The target was the Ragulator complex protein LAMTOR2 homolog from Caenorhabditis elegans.

Target sequence: MLKQKALVDVLGQVNTSGVDGSWLFNKEGLLLAYVGSEQKAVASNVSSALIASVWAALERRANDLKETILVLENGVIGCTLVARTMLLAVKADKSADLGMVRAKLHTLAAYLEQPILSISHDLG

Starting nanobody, numbered sequentially along its chain: EVQLVESGGGLVQPGRSLTLSCAASGFTISNYAMGWYRQAPGKQRELVAAINRYQPYYADSVKGRFTISRDNAKNSIYLQMNSLRPEDTALYYCALSKNIIDVMTGEGDVYWGQGTQVTVSS

This is the structural model for those sequences.
């Protein structure tokens, strides 16, 4: 079972090279873990609830939504589904290479797949 | 100086098993992530498995057949390869980085070994 400390540690490992925030939350926007600059998160007015709302709206129009990219005035947010039940998002500033942001997002999602499946079983 | 030395490669028949070792020197691996990559002739290097102090990750092509493990006392990681197939033939590399994301992407400050050859053939 993945402990909170391990989850926070692994989430923080993507926060390099222009990536400055990472979130794990459910599809309703309930935050499980966040690592990053609280000042930058507040300044951009981005929350797990906002990201979850955008995902839900797009999911209603897509068959099998895999990823979304939110382009902001001062950066981007990549978001993807983990274990069918959770959303993983990373935030990067404008200087970050989008290919690198997407690679980090998908790599972290792949790593978290099995641990989150275990948690999803427990949460029902 | 960080050094990674792989061993345990060889020629084996399909269906057999091999265990690879990667010994690290020049530092302790306890707070680092490590992994195994492989490269077949004419192909791109691909991630096989990765491990940190919490849990392993496996590529889909090897799940259920390969197991990565680590032994902090021996400052080493291992790859147990069961049910080997001809398509597993490759030069296998050990990789090390500060975090598992860098190991799994192969980007950033990653240290690489020289590799050990695995050949699966009749």
């Amino acid at each position: 079972m993945l402990k909170q400390k391990a989850l926070v540690d692994v989430l923080g490992q993507v926060n390099t090279s222009g990536v400055d925030g990472s979130w794990l939350f459910n599809k309703e926007g309930l935050l499980l873990a966040y690592v990053g600059s609280e000042q930058k998160a507040v300044a951009s007015n981005v929350s797990s609830a906002l990201i979850a709302s955008v995902w839900a709206a797009l999911e209603r129009r897509a068959n099998d939504l895999k990823e979304t990219i939110l382009v902001l005035e001062n950066g981007v947010i990549g978001c993807t589904l983990v274990a069918r039940t959770m959303l993983l998002a990373v935030k990067a500033d404008k200087s970050a290479d989008l290919g690198m942001v997407r690679a980090k997002l998908h790599t972290l999602a792949a790593y978290l797949e099995q641990p989150i499946l275990s948690i999803s079983h427990d949460l029902g | 100086e960080v050094q990674l030395v792989e061993s345990g490669g060889g020629l084996v028949q399909p269906g057999r098993s091999l265990t690879l070792s990667c010994a690290a020197s020049g530092f302790t691996i306890s707070n680092y992530a490590m992994g195994w990559y492989r490269q077949a002739p004419g192909k791109q290097r691909e991630l096989v498995a990765a491990i940190n102090r919490y849990q392993p990750y496996y590529a889909d092509s090897v799940k259920g057949r390969f197991t990565i493990s680590r032994d902090n006392a021996k400052n080493s990681i291992y790859l147990q390869m069961n049910s080997l197939r001809p398509e597993d033939t490759a030069l296998y590399y050990c990789a090390l980085s500060k975090n598992i994301i860098d190991v799994m992407t192969g980007e950033g400050d990653v240290y690489w070994g020289q590799g050990t050859q695995v050949t699966v053939s009749s």

All structures and outcomes here were inferred by computer prediction, and none was measured.

The first mutant had glutamine in place of the binder's Ile101 and leucine in place of Met104. The isoleucine had lain against the target's Gln13, Val14, Thr107 and Leu108, the methionine against Thr107 and Tyr111. The modelled interaction got far weaker, so the starting design remained the template, the best sequence so far. No reliable binding position emerged, perhaps because a polar amide suited that largely hydrophobic patch poorly.

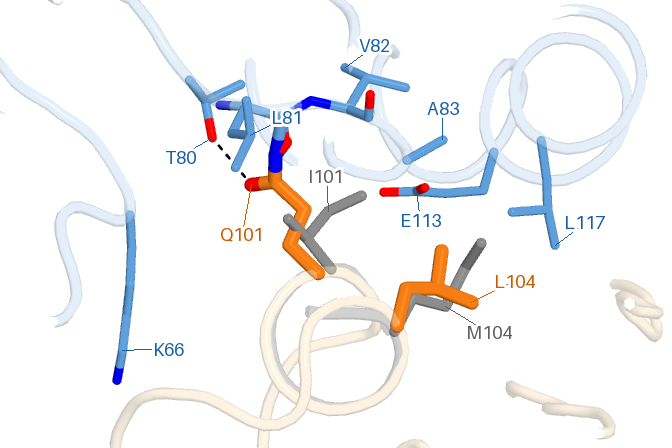
Gln101 and Leu104 (orange), with the old side chains (gray) overlaid on the new pose, near target residues (blue) including Leu81, Val82 and Glu113. In every panel, a dashed line is a polar contact in that particular model; the discussion ignores those that don't recur across predictions.

Next came aspartate in place of Asn52 and glutamate in place of Arg53. The asparagine had hydrogen-bonded to target Tyr111, while the arginine sat near the similarly charged target Lys5. The pair was predicted to boost binding greatly, and this mutant became the template. Asp52 kept the bond and also pressed against Tyr111, Glu53 made no steady contact, and binder Tyr54 gained a hydrogen bond to Lys5. Reduced charge repulsion may have contributed, though neither substitution was tested alone.

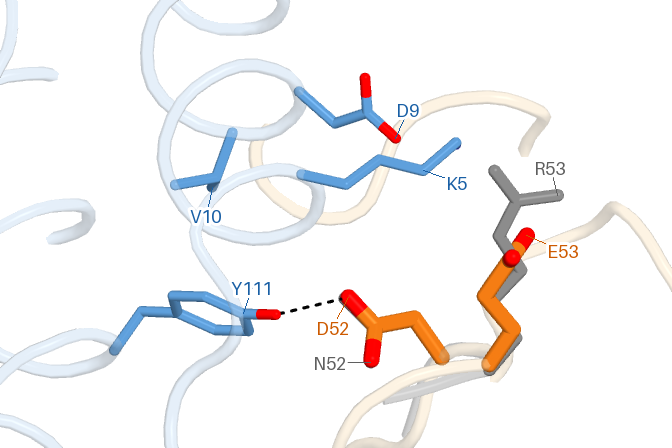
Asp52 and Glu53, with target Lys5, Asp9 and Tyr111.

Valine in place of Tyr54 was paired with asparagine in place of Ile100. The tyrosine had hydrogen-bonded to target Lys5 and Asp9; the isoleucine had touched target Tyr111 and bonded through its backbone to Gln13. This was a far poorer predicted binder. It could not be placed with confidence, plausibly because polar and hydrophobic contacts were removed together.

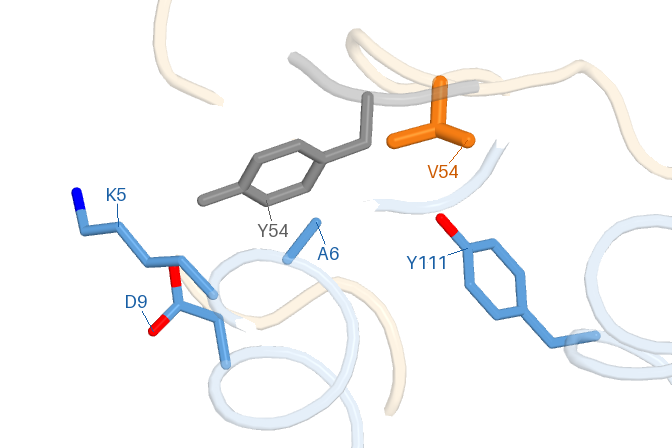
Valine at 54, with target Lys5, Ala6 and Asp9.

Another mutant carried phenylalanine in place of Gln55 and tyrosine in place of Thr105. Gln55 had touched target Tyr111 and Pro115, hydrogen-bonding to the former's backbone, and Thr105 had touched target Thr107. The substitutions were expected to hurt slightly. Phe55 additionally reached target Met1 and Leu2, and Tyr105 met Met100 and Ala103, perhaps not quite repaying the lost hydrogen bond.

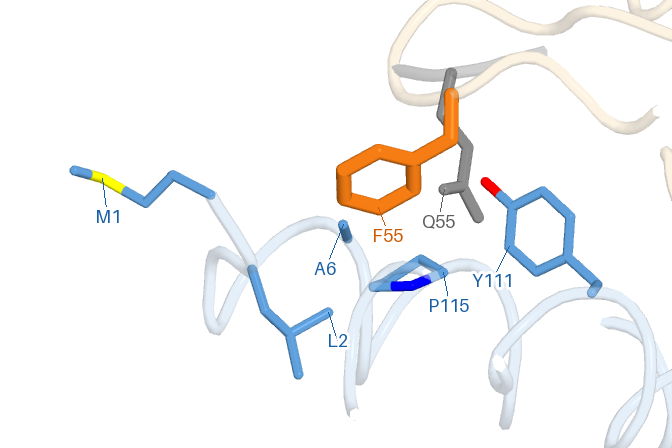
Phenylalanine at 55, with target Met1, Leu2, Tyr111 and Pro115.

Leucine in place of Asp52 and serine in place of Ile101 altered a partner of target Tyr111 and the residue covering target Val10, Val14 and Leu108. Predicted binding fell sharply. The nanobody found no convincing position; leucine cannot make aspartate's hydrogen bond, and serine was probably too small and polar.

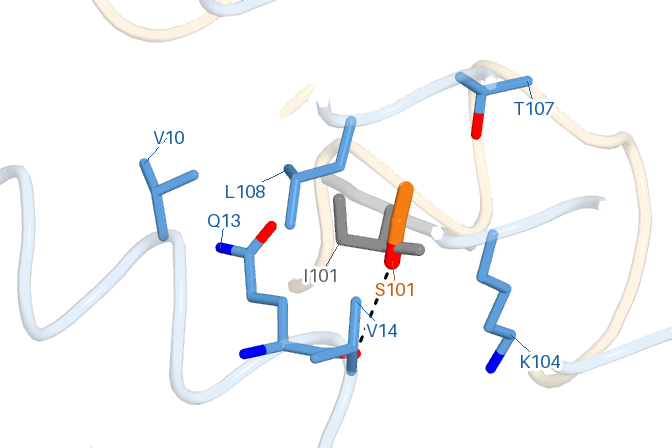
Serine at 101, with target Val10, Val14 and Leu108.

Serine in place of Ile101 was also combined with valine in place of Tyr57, which had rested on target Ala110. This mutant was expected to be a much weaker binder. Val57 touched target Tyr111, but Ser101 only grazed Gln13, Val14 and Thr107, suggesting that this patch needed more nonpolar bulk.

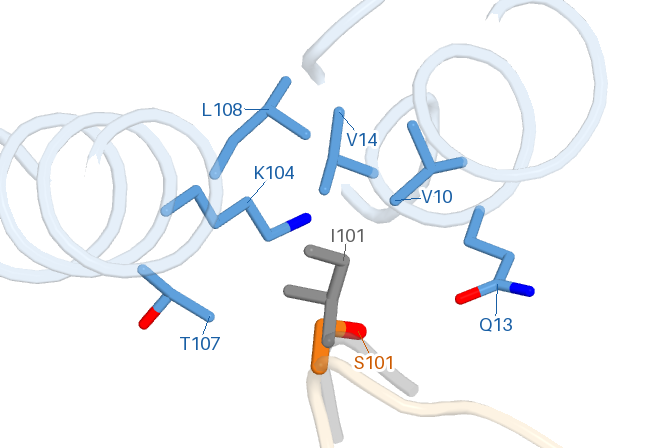
Serine at 101, with target Gln13, Val14 and Thr107.

Then came tryptophan in place of Asp52 and phenylalanine in place of Met104, both neighbours of target Tyr111. The pair was predicted to diminish binding greatly. No trustworthy arrangement resulted, and crowding by the large rings was one possible reason.

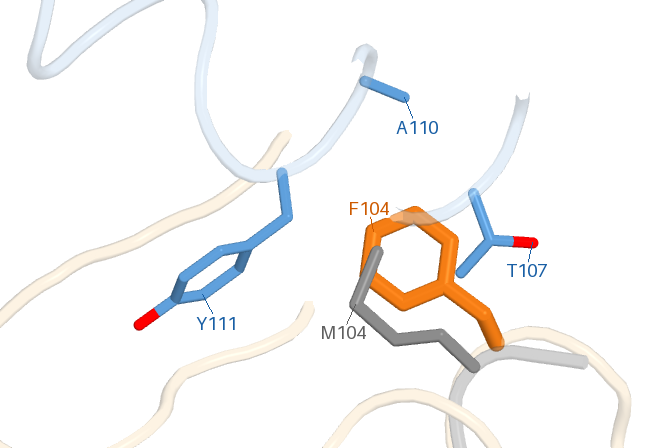
Phenylalanine at 104, with target Thr107, Ala110 and Tyr111.

Asparagine in place of Tyr32, which had no lasting target contact, accompanied phenylalanine in place of Gln55, the partner of target Tyr111's backbone. The modelled interaction was about as strong as before, and the template stayed. Phe55 added contacts with target Leu2 and Ala6, possibly offsetting the missing hydrogen bond.

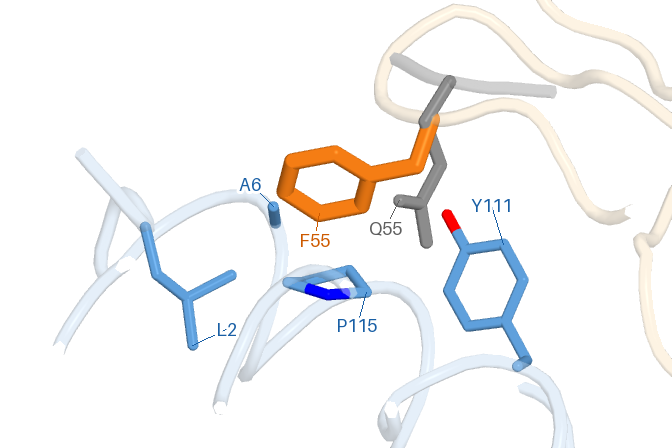
Phenylalanine at 55, with target Leu2, Ala6, Tyr111 and Pro115.

Isoleucine in place of Gln55 and histidine in place of Tyr57 changed the residues lying along target Ala110, Tyr111 and Pro115. The result was a poorer predicted binder. Both newcomers kept the same neighbours, but Ile55 lost the hydrogen bond without phenylalanine's extra reach, which may explain the decline.

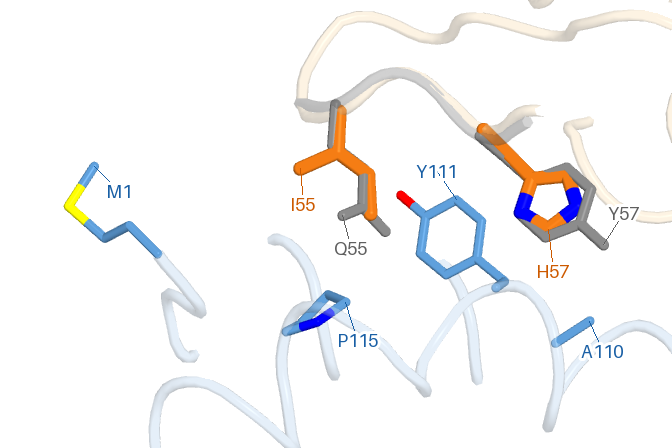
Ile55 and His57, with target Ala110, Tyr111 and Pro115.

The next mutant had phenylalanine in place of both Gln55, beside target Tyr111, and Ile101, over target Val14 and Leu108. This was expected to hurt. Phe101 touched the same residues as isoleucine had, yet binder Ile100 lost its backbone bond to Gln13 and binder Thr105 left Thr107. The larger ring may have displaced the loop.

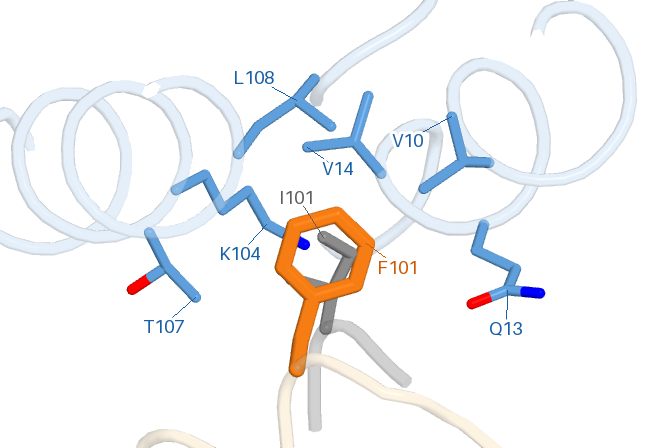
Phenylalanine at 101, with target Gln13, Val14, Thr107 and Leu108.

Phenylalanine in place of Ile101 was then joined by isoleucine in place of Tyr54, the hydrogen-bond partner of target Lys5 and Asp9. The modelled interaction became much weaker. With no dependable complex to inspect, the loss of tyrosine's bonds on top of crowding at 101 was only a possible cause.

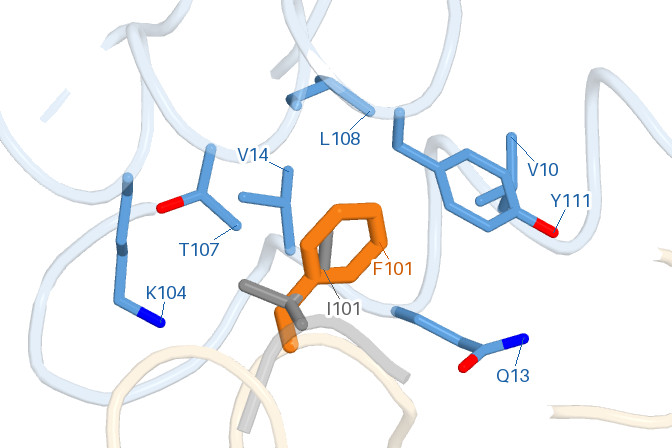
Phenylalanine at 101, with target Val10, Val14, Leu108 and Tyr111.

Arginine in place of Glu53, which lacked a steady partner, came with leucine in place of Thr105, which touched target Thr107. This was a better predicted binder and became the template. The restored Arg53 formed a salt bridge with target Asp9, while Leu105 spread across target Ala103, Lys104 and Thr107. Either could have helped, and glutamate at 53 was evidently dispensable.

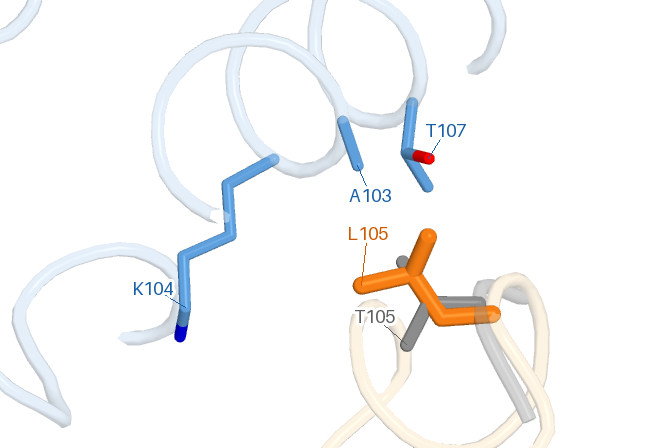
Leucine at 105, with target Ala103, Lys104 and Thr107.

Leucine in place of Ile101 and threonine in place of Leu105 followed, changing residues that both touched target Thr107. Predicted binding was essentially unchanged, and the template was kept. Thr105 touched only Thr107, while Leu101 covered target Val10, Val14, Thr107 and Leu108, suggesting that a similarly sized aliphatic side chain could serve there.

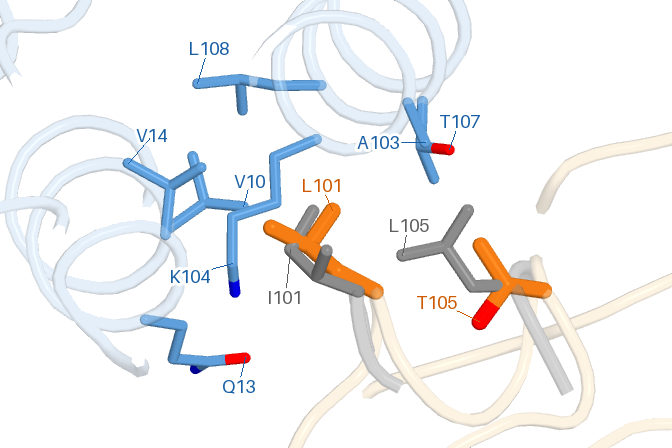
Leu101 and Thr105, with target Val10, Val14, Thr107 and Leu108.

Lysine in place of Tyr54 was tried with serine in place of Ile100. The tyrosine had contacted target Leu2, Ala6, Asp9 and Val10, and the isoleucine target Gln13 and Tyr111. These substitutions were expected to hurt badly. The binding position became uncertain, probably because neither replacement supplied the lost nonpolar surface.

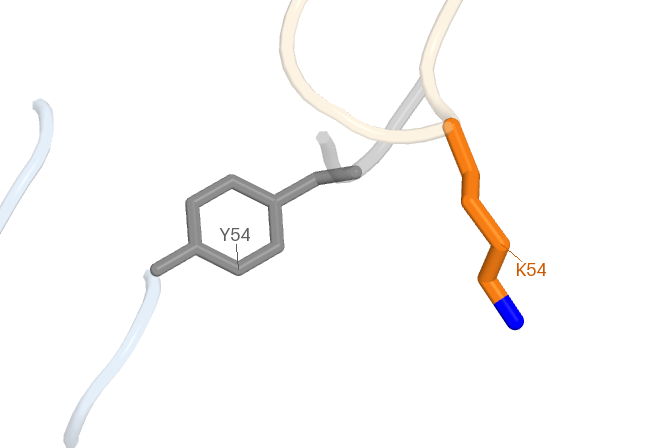
Lysine at 54, with the old binder overlaid on the new pose and no target residue near enough to draw.

Methionine went in place of both Tyr54 and Gln55, which had hydrogen-bonded to target Asp9 and Tyr111 respectively. A weaker binder was predicted. Met54 found hydrophobic neighbours, including target Leu2 and Val10, and Met55 met target Gln114 and Pro115. However, both bonds vanished, as did binder Asp52's hold on Tyr111, so greasy contact apparently did not replace this polar network.

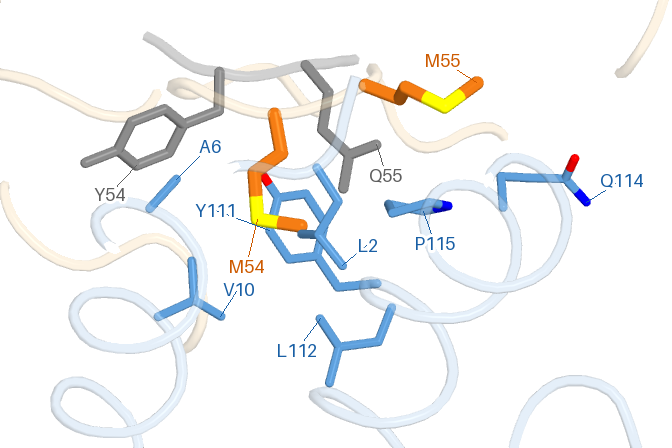
Met54 and Met55, with target Leu2, Val10, Tyr111 and Pro115.

Histidine in place of Asn99, which bonded to the backbone of target Gln13, came with leucine in place of Met104, which lay against target Thr107 and Tyr111. The pair was expected to make little difference and was not carried forward. His99 still touched Gln13, without the bond, and Leu104 kept methionine's neighbours, so both positions seemed somewhat tolerant.

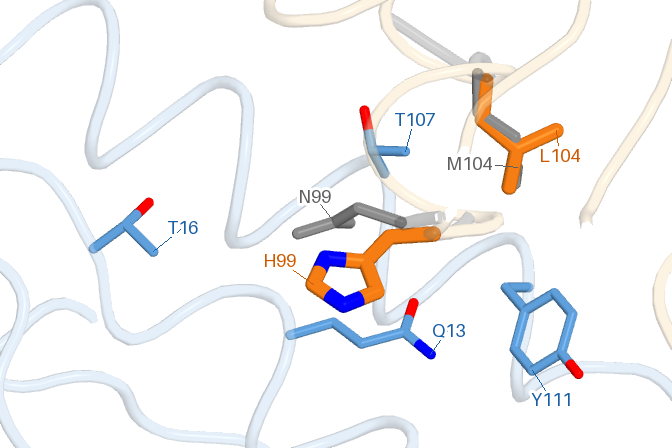
His99 and Leu104, with target Gln13, Thr16, Thr107 and Tyr111.

Aspartate then went in place of both Asn31, which had no stable contact, and Lys98, which only brushed target Gln13. This was predicted to boost binding slightly, and the mutant became the template. Neither aspartate gained a partner, so the contacts did not explain the improvement.

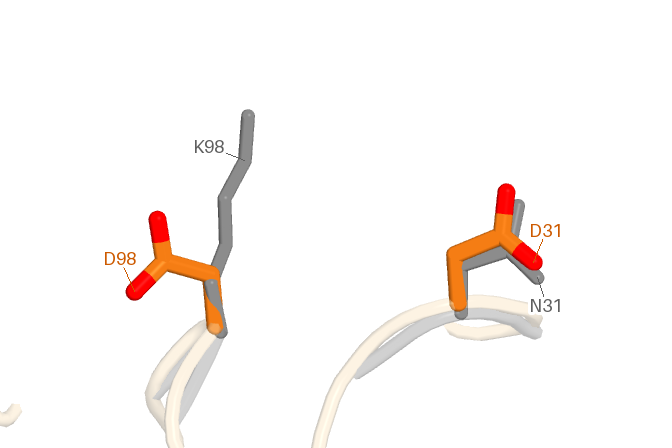
Asp31 and Asp98, with no target residue near enough to draw.

That mutant was the best overall, a far better predicted binder than the start, with a confidently modelled interface. It carried aspartate in place of Asn31, Asn52 and Lys98, and leucine in place of Thr105.

Final sequence: EVQLVESGGGLVQPGRSLTLSCAASGFTISDYAMGWYRQAPGKQRELVAAIDRYQPYYADSVKGRFTISRDNAKNSIYLQMNSLRPEDTALYYCALSDNIIDVMLGEGDVYWGQGTQVTVSS

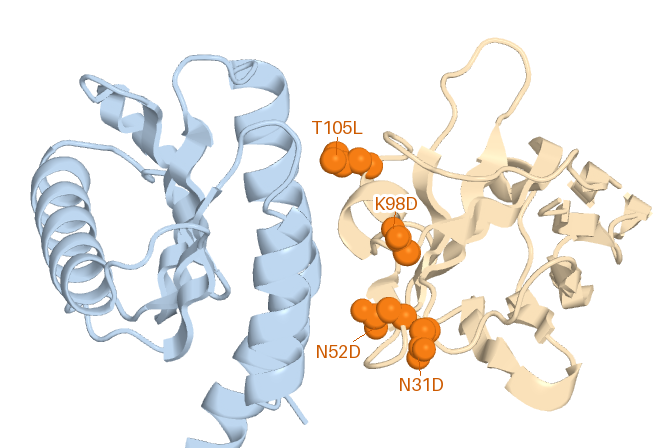
The whole final complex, with the target pale blue, the binder pale orange and side chains differing from the start as orange spheres.

Overall, the predictions favored a binder that combined aliphatic contacts on the target's helices with a few well-placed hydrogen bonds, although paired substitutions left individual credit uncertain. In the binder's CDR3 loop, they favored isoleucine or leucine at 101 over target Val14 and Leu108, Ile100 against target Gln13 and Tyr111, and methionine or leucine at 104. Leucine at 105 covered more of the target than threonine, but was not clearly required.

In CDR2, they favored Asp52 and Gln55 bonding to target Tyr111, and Tyr54 bonding to target Asp9. The preferred charge at 53 remained unsettled, since the final Arg53 again lay near target Lys5 without its salt bridge. The predictions disfavored mutants with polar or aromatic residues at 101, small polar residues at 100, bulky hydrophobic residues at 52, or any of the tested replacements for Tyr54.